# Nanobody edits at the interface with a DUF971 protein

The target was a DUF971 domain-containing protein from Chloroflexota.

Target sequence: MGHKPTGIKANRSARTLTITWDDGHISEYSFAGLRAICPCVECKGGHENMGTPADPRLVREAHNPDLNLQQIQQVGGYAIQFMWSDGHWAGIYTWEYLRQACPCEVCATDD

Starting nanobody: QVQLQESGGGLVQAGGSLRLSCTTSGFTSSFTIISWFRQAPGEEREFVGAINWRGTYTDYADSVKGRFTISRDNAKNTFYLQMNSLKTEDTAVYYCAAVEFYIGGRPTERDFDYWGQGTQVTVSS

The two are predicted to dock like this:
């Protein structure tokens, strides 16, 4: 059983996306982190790498100070897509993918 | 940068009407939600209603449905709260609040990143 968001917000001044989940957990992702873990075939490095989980350390450690969010789009009931200021837009981030990538201290220590 | 300024508060008799304004700047997204909250003395801040930037979504607290209407004028970057059939219970400081990109159900107070200073509405009997 996967978690679903009850709310998603972005703050372009802080350059963060915040997801509130149906279990009450709150995840905060930097835009740089989200861009670094983009799940599209190009960013994963080939079709054979599709579906691999994100590394939450990349979310915490990504540095991309010029990147901003231009648009977000919900994809069905299961995912979100971002249009980044560098022109990249192909990644479809499922709720499961985002939850597994949560960079918070509790989730980061979870095996 | 998002900035909000409320105006239009004042004293009004019960049964009367009043229109509040929220002048906005820095919004660029169709996902933007503008909301009105209110706080009576000694009470928690209470959701009143919300509208998105395009005006295609509106939501109202049950206590104000049918009496209050939120609208917008994009040419003036201004959102309005039209309050009709006012009751003494509507006495409060009214706040306009905003979030730049939001997807979800009814937003709660903690979902809003930007707040105005508030404007007092007093409804006398």
């Amino acid at each position: 059983m996967g978690h679903k968001p009850t709310g998603i917000k972005a703050n372009r001044s802080a350059r963060t996306l915040t997801i509130t989940w149906d279990d009450g957990h709150i995840s905060e992702y930097s835009f740089a982190g989200l861009r670094a873990i983009c799940p599209c075939v190009e960013c994963k490095g080939g079709h054979e790498n599709m579906g691999t989980p994100a590394d939450p350390r990349l979310v915490r450690e990504a540095h991309n100070p010029d990147l901003n969010l231009q648009q977000i789009q919900q994809v069905g009931g299961y995912a979100i897509q971002f249009m980044w200021s560098d022109g990249h837009w192909a990644g479809i981030y499922t709720w499961e993918y985002l939850r597994q990538a949560c960079p918070c201290e509790v989730c980061a220590t979870d095996d | 940068q998002v900035q909000l300024q409320e105006s239009g508060g004042g004293l009004v008799q019960a049964g009367g009407s009043l229109r509040l304004s929220c002048t906005t700047s820095g919004f660029t997204s169709s996902f933007t939600i503008i909301s009105w909250f209110r706080q009576a003395p000694g009470e928690e801040r209470e959701f009143v209603g919300a509208i998105n930037w395009r005006g295609t979504y509106t939501d109202y607290a049950d206590s104000v449905k049918g009496r209050f209407t939120i609208s917008r004028d994009n040419a003036k970057n201004t959102f309005y709260l039209q309050m009709n059939s006012l009751k003494t219970e509507d006495t409060a400081v009214y706040y306009c609040a905003a979030v730049e990109f939001y997807i979800g159900g009814r937003p709660t107070e903690r979902d809003f990143d930007y707040w105005g200073q508030g404007t007092q509405v007093t409804v006398s009997s």

All structures and outcomes were computed rather than measured, with each effect judged by comparing predicted interfaces.

## CDR3 along the target strand

The first mutant combined the binder edits Thr28Trp and Ile103Tyr (numbering is sequential along each chain). In CDR1, Thr28 had hydrogen-bonded to target Arg12, while Ile103 in CDR3 had paired its backbone with target Ile8 and rested against target Ile72. The edits were predicted to impair binding, and the starting nanobody remained the working design. The mutant could not be placed reliably, perhaps because one or both aromatic rings were too bulky.

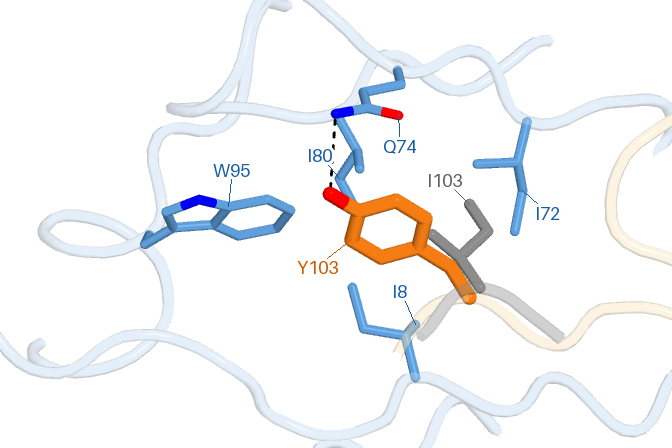
Ile103Tyr, with the old side chain in gray, the new one in orange, and target Ile8, Ile72, Gln74, Ile80 and Trp95 in blue. Each close-up shows one of several predicted models, with close polar atoms joined by dashes; only those that persist from model to model count as bonds in the text.

Ser29Lys changed a residue with no steady target contact, and the accompanying Ile103Gly removed the side chain that met target Ile72. Computed binding went down sharply. No dependable binding geometry emerged; glycine may have given up nonpolar contact and loosened the backbone facing target Ile8.

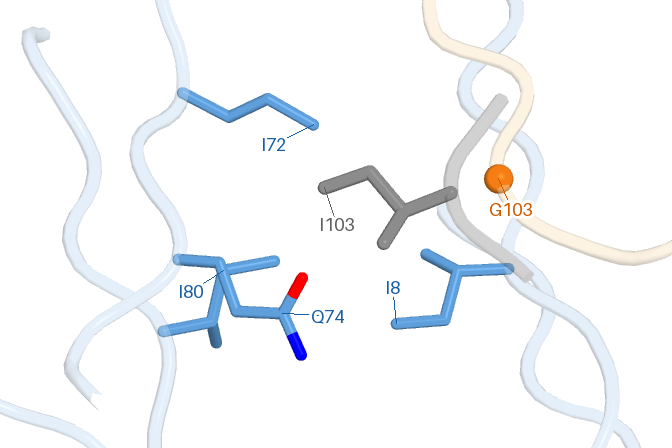
Ile103Gly beside target Ile8, Ile72, Gln74 and Ile80.

Tyr102Arg and Asp111Thr replaced a ring lying against target Gly7 and an acid that grazed target Lys9. The modelled interface deteriorated greatly, and the binder's position became uncertain. Glycine leaves a flat surface on a strand, which a ring plausibly covered better than a flexible, charged arginine.

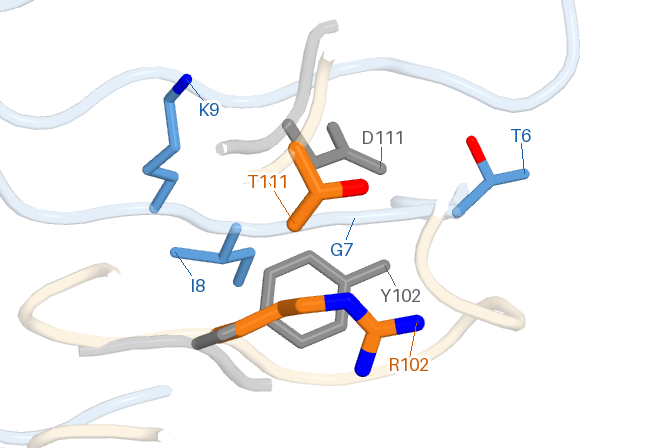
Tyr102Arg and Asp111Thr with target Thr6, Gly7, Ile8 and Lys9.

The next mutant carried Phe31Trp, Val99Gln and Ile103Gly. Binder Phe31 and Ile103 had both touched target Ile72, and Val99 had leaned on target Lys9. Binding was predicted to be severely impaired. There was no trustworthy complex to inspect, although the recurrence of Gly103 made that edit a suspect.

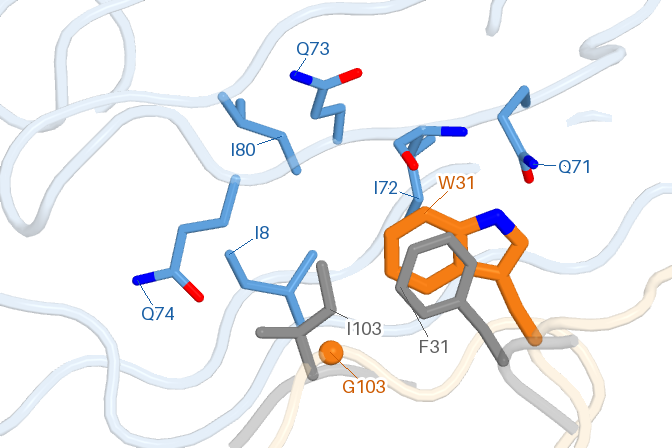
Phe31Trp and Ile103Gly, overlaid on the working design's pose, near target Ile8 and Ile72.

## Around target Lys9 and Arg12

Ser30Gln, at a position without steady contact, came with Glu100Asp and Asp113Glu. Binder Glu100 had formed a salt bridge with target Arg12 and hydrogen-bonded to its backbone, while Asp113 had paired with the charge of target Lys9. Computed binding fell steeply, and the binding mode was unresolved. Both charges were conserved, which suggested that side-chain reach mattered somewhere in the set.

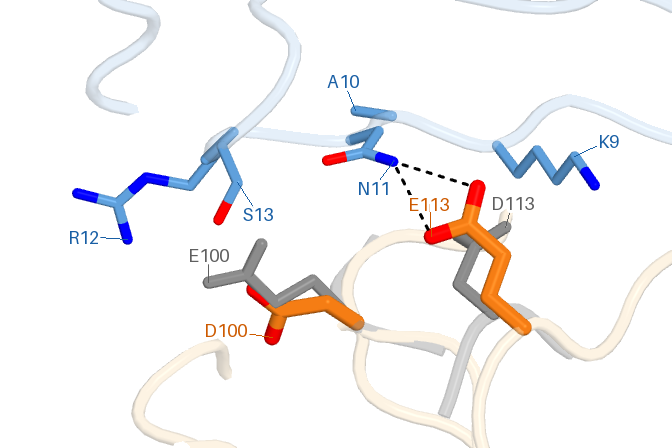
Asp113Glu and Glu100Asp with target Lys9, Asn11 and Arg12.

Phe31Tyr, Ile103Pro and Gly105Ala altered two binder residues touching target Ile72 and a glycine that brushed target Thr6. The modelled interface deteriorated markedly, leaving no reliable contacts. Proline lacks an amide hydrogen and restricts the backbone, so it may have disrupted the pairing with target Ile8.

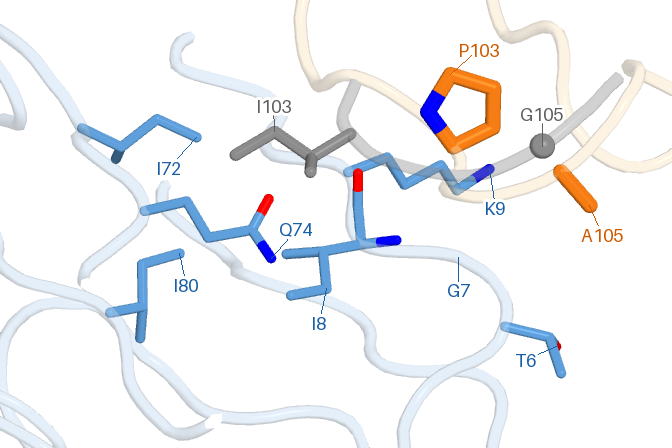
Ile103Pro and Gly105Ala, overlaid on the working design's pose, near target Thr6, Ile8 and Ile72.

Glu100Tyr, Phe101Glu and Tyr102Leu were made together. Binder Glu100 had engaged target Arg12, and Tyr102 had covered target Gly7. Between them, Phe101 had paired its backbone with target Ala10 and nestled among target Ala10, Arg12, Leu69 and Ile72. The combination was predicted to impair binding severely. The nanobody found no well-defined position, possibly because a salt bridge and aromatic packing were removed at once.

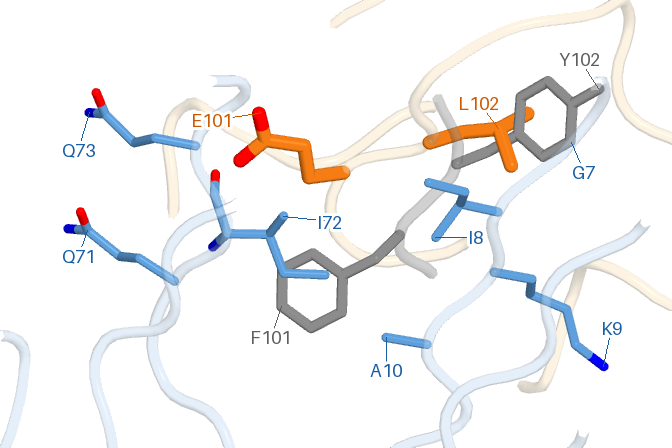
Phe101Glu and Tyr102Leu with target Gly7, Ala10 and Ile72.

Another mutant joined Glu100Asp, Phe101Ile and Asp111Leu, changing the acid at target Arg12, the ring over target Ala10 and the acid skimming target Lys9. Computed binding went up, and this became the working design. Binder Asp100 kept the bonds to target Arg12 and touched target Asn11. Ile101 retained its backbone pairing but lost contact with target Leu69 and Ile72. Leu111 lay against target Lys9 and made a backbone hydrogen bond to it, while binder Arg110 lost its own. Leucine may have suited the lysine's nonpolar stem, though no edit was isolated.

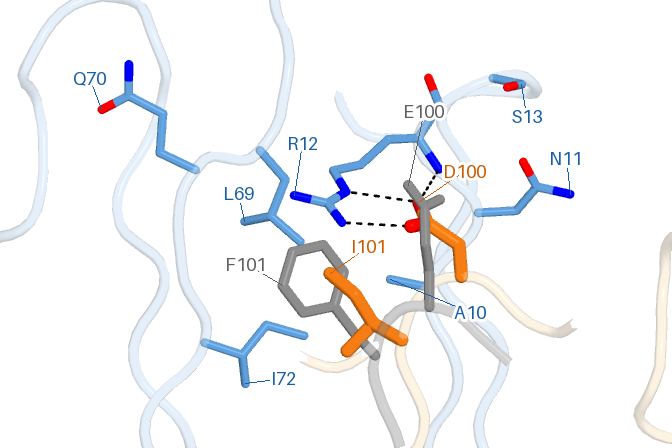
Phe101Ile and Glu100Asp with target Ala10, Asn11, Arg12, Leu69 and Ile72.

## Target Ile72 and the neighbouring strand

Phe31Lys was paired with Ile103Leu. In the working design, Phe31 had no steady contact and Ile103 showed only its backbone bond to target Ile8. The modelled interface improved, and both edits were carried forward. Leu103 kept that bond and reached target Ile72, Lys31 lightly touched target Gln71 and Ile72, and binder Leu111 gained contact with target Thr20. Closer packing or a more polar rim could have been responsible.

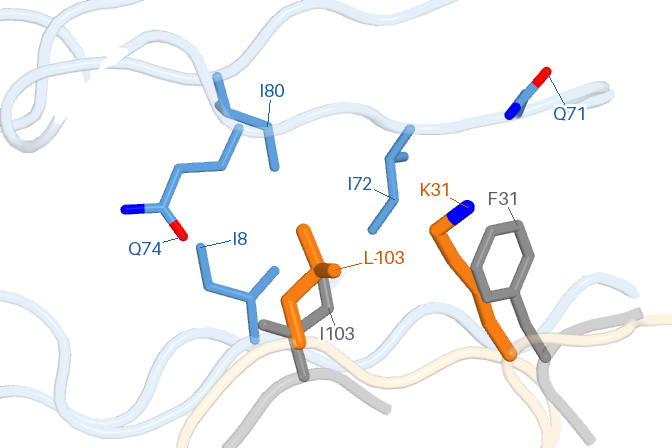
Ile103Leu and Phe31Lys with target Ile8, Gln71 and Ile72.

Asp100Glu lengthened the acid bound to target Arg12, and Tyr102Leu replaced the ring spanning target Gly7, Ile8 and Lys9. Computed binding dropped sharply, with no credible placement of the binder. Because Glu100 had supported a defined interface in the starting nanobody, loss of the ring seemed the likelier cause.

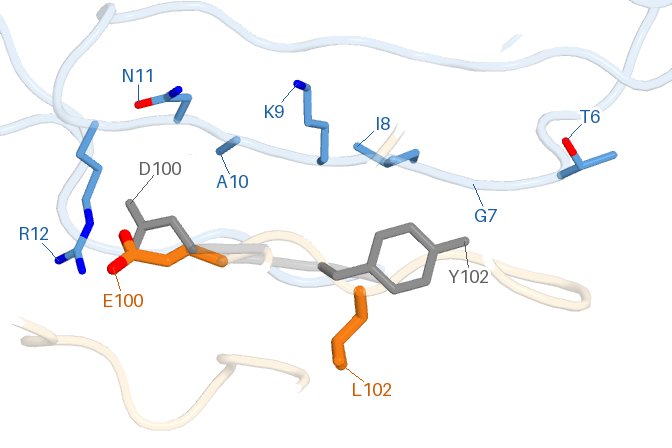
Tyr102Leu and Asp100Glu, overlaid on the working design's pose, along target Thr6 to Arg12.

Lys31Tyr, Leu103Ile and Leu111Asn followed. Binder Lys31 had grazed target Gln71 and Ile72, Leu103 had met target Ile8 and Ile72, and Leu111 had lain across target Lys9 and Thr20. The set was predicted to impair binding. Tyr31 made only glancing contact, and Ile103 kept both partners while adding target Gln74. Asn111 scarcely reached target Lys9, so the lost packing and backbone hydrogen bond there offered the best explanation.

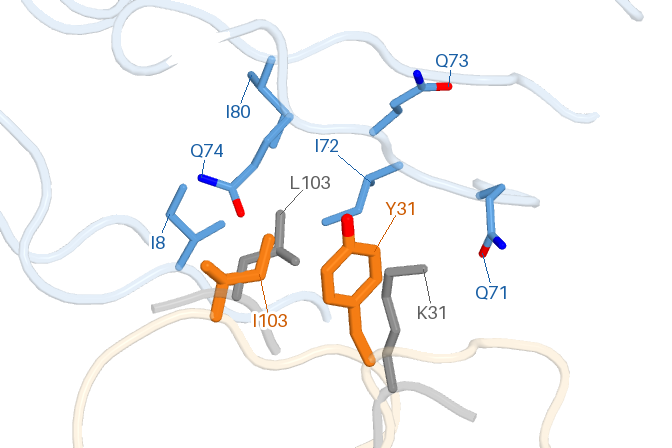
Leu103Ile and Lys31Tyr with target Ile8, Ile72, Gln73 and Gln74.

Ser29Gln, Ile101His and Tyr102Leu changed a serine at the edge of target Arg12, an isoleucine against target Ala10, Arg12 and Ile72, and the ring over target Gly7 to Lys9. The modelled interface deteriorated greatly. As in the earlier mutants lacking Tyr102, the complex was poorly defined, which again implicated the ring without excluding the other edits.

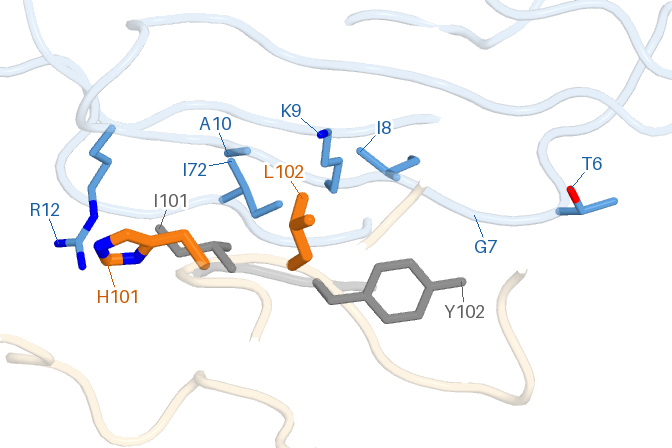
Tyr102Leu and Ile101His, overlaid on the working design's pose, near target Gly7, Ala10, Arg12 and Ile72.

Leu103Ile was then combined with Trp53Arg in CDR2 and Phe112Leu in CDR3. Of the old residues, only Leu103 had made steady contact, with target Ile8 and Ile72. This mutant was predicted to improve binding and became the working design. Ile103 kept the same partners, Arg53 and Leu112 made no steady contact, and binder Tyr114 lost a hydrogen bond to target Ser13. The contacts did not explain the gain.

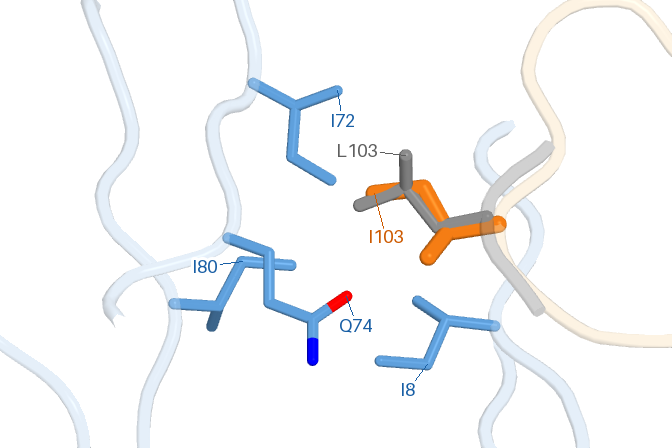
Leu103Ile among target Ile8, Ile72, Gln74 and Ile80.

## Side chains facing target Lys9 to Arg12

Ile101Glu alone replaced a side chain resting on target Ala10 and Arg12. Computed binding went down steeply. Glu101 kept the backbone pairing, touched target Ile72 and formed a salt bridge with target Arg12. However, binder Thr28 and Asp100 lost hydrogen bonds to that arginine, and binder Asp113 lost its packing against target Lys9. The new acid may have competed for an arginine that was already well engaged.

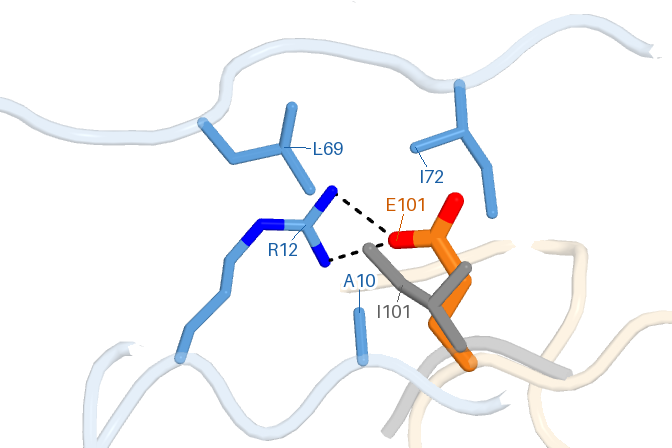
Ile101Glu with target Ala10, Arg12, Leu69 and Ile72.

Ser29Tyr, Lys31Val and Leu111Tyr were tried together. Binder Ser29 had brushed target Arg12, Lys31 had rested on target Ile72, and Leu111 had contacted target Lys9 and Thr20. A large deterioration of the modelled interface followed. Tyr29 lay against target Arg12, Val31 had no steady partner, and Tyr111 hydrogen-bonded to target Thr20 while touching target Lys9 without the backbone bond. Binder Thr28 lost its bond to target Arg12, and binder Tyr102 lost contact with target Gly7 and Ile8, suggesting that the added rings displaced their neighbours.

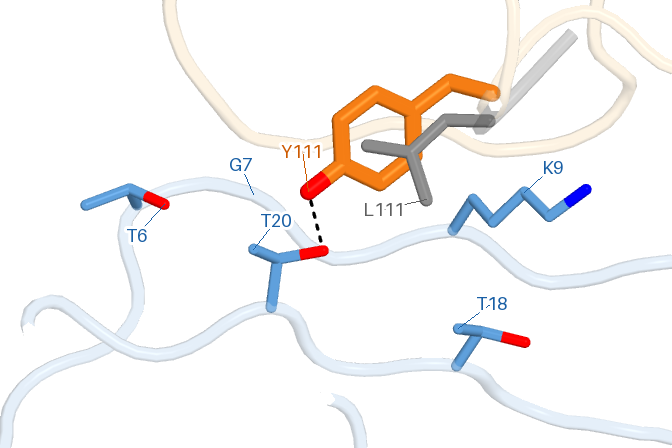
Leu111Tyr with target Gly7, Lys9, Thr18 and Thr20.

Val99Ile added a carbon to a side chain lying against target Lys9. Computed binding rose, and the edit entered the working design. Ile99 touched the same residue and gained no new partner, so a snugger fit along the lysine's stem was only a possible explanation.

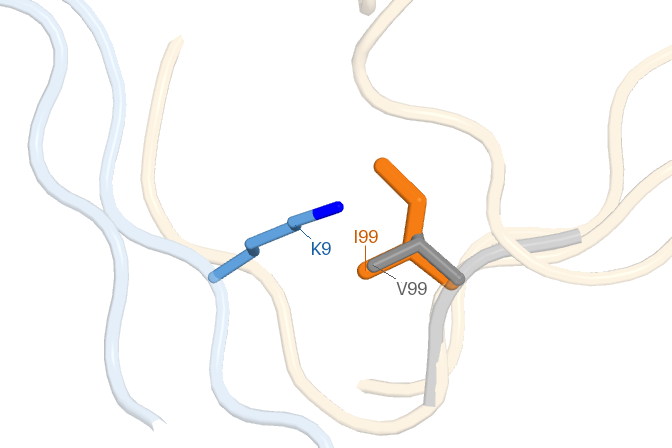
Val99Ile beside target Lys9.

Asp100Thr replaced the acid that held both the side chain and backbone of target Arg12. The edit was predicted to impair binding greatly and was not kept. Thr100 merely grazed target Ala10, and binder Thr28 and Tyr114 lost hydrogen bonds to target Arg12 and Asn11, respectively. Binder Lys31 gained contact with target Ile72 and binder Gly105 paired with the backbone of target Thr6, but these apparently could not make up for the carboxylate.

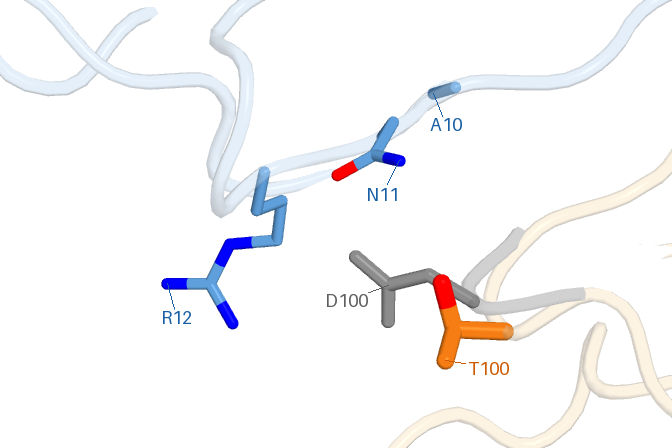
Asp100Thr with target Ala10, Asn11 and Arg12.

## The whole interface

The best design came from the Val99Ile mutant and also carried Phe31Lys, Trp53Arg, Glu100Asp, Phe101Ile, Asp111Leu and Phe112Leu, with position 103 back at isoleucine. Its interface was modelled with confidence, and its predicted binding was greatly improved over the start.

Final nanobody: QVQLQESGGGLVQAGGSLRLSCTTSGFTSSKTIISWFRQAPGEEREFVGAINRRGTYTDYADSVKGRFTISRDNAKNTFYLQMNSLKTEDTAVYYCAAIDIYIGGRPTERLLDYWGQGTQVTVSS

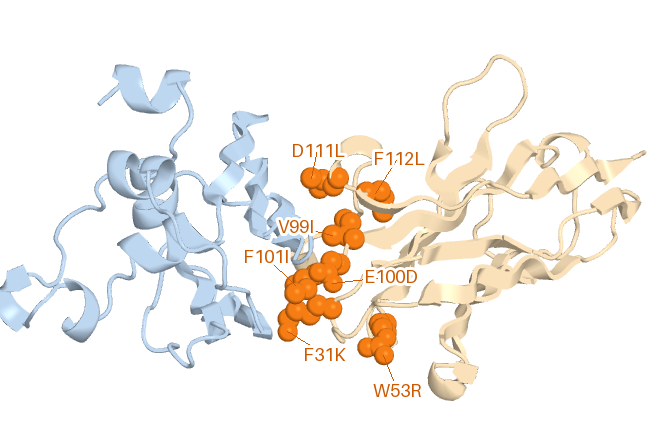
The final complex, with the target in pale blue, the binder in pale orange and side chains that differ from the start as orange spheres.

The predictions favored a CDR3 that paired its backbone with target Ile8 and Ala10 through nonpolar residues: isoleucine or leucine at binder position 103, and isoleucine at 101. Between them, they favored Tyr102 over target Gly7, although it was never edited alone. Target Arg12 was best served by an acid at binder position 100, aspartate in the best design, supported by binder Thr28. Around target Lys9, the preferred arrangement was aliphatic packing from binder Ile99 and Leu111 with a salt bridge from binder Asp113.

Single edits argued against a second acid at binder position 101 and against exchanging the acid at 100 for threonine. Combined edits argued, less directly, against glycine, proline or tyrosine at 103, loss of the ring at 102, and asparagine or tyrosine at 111.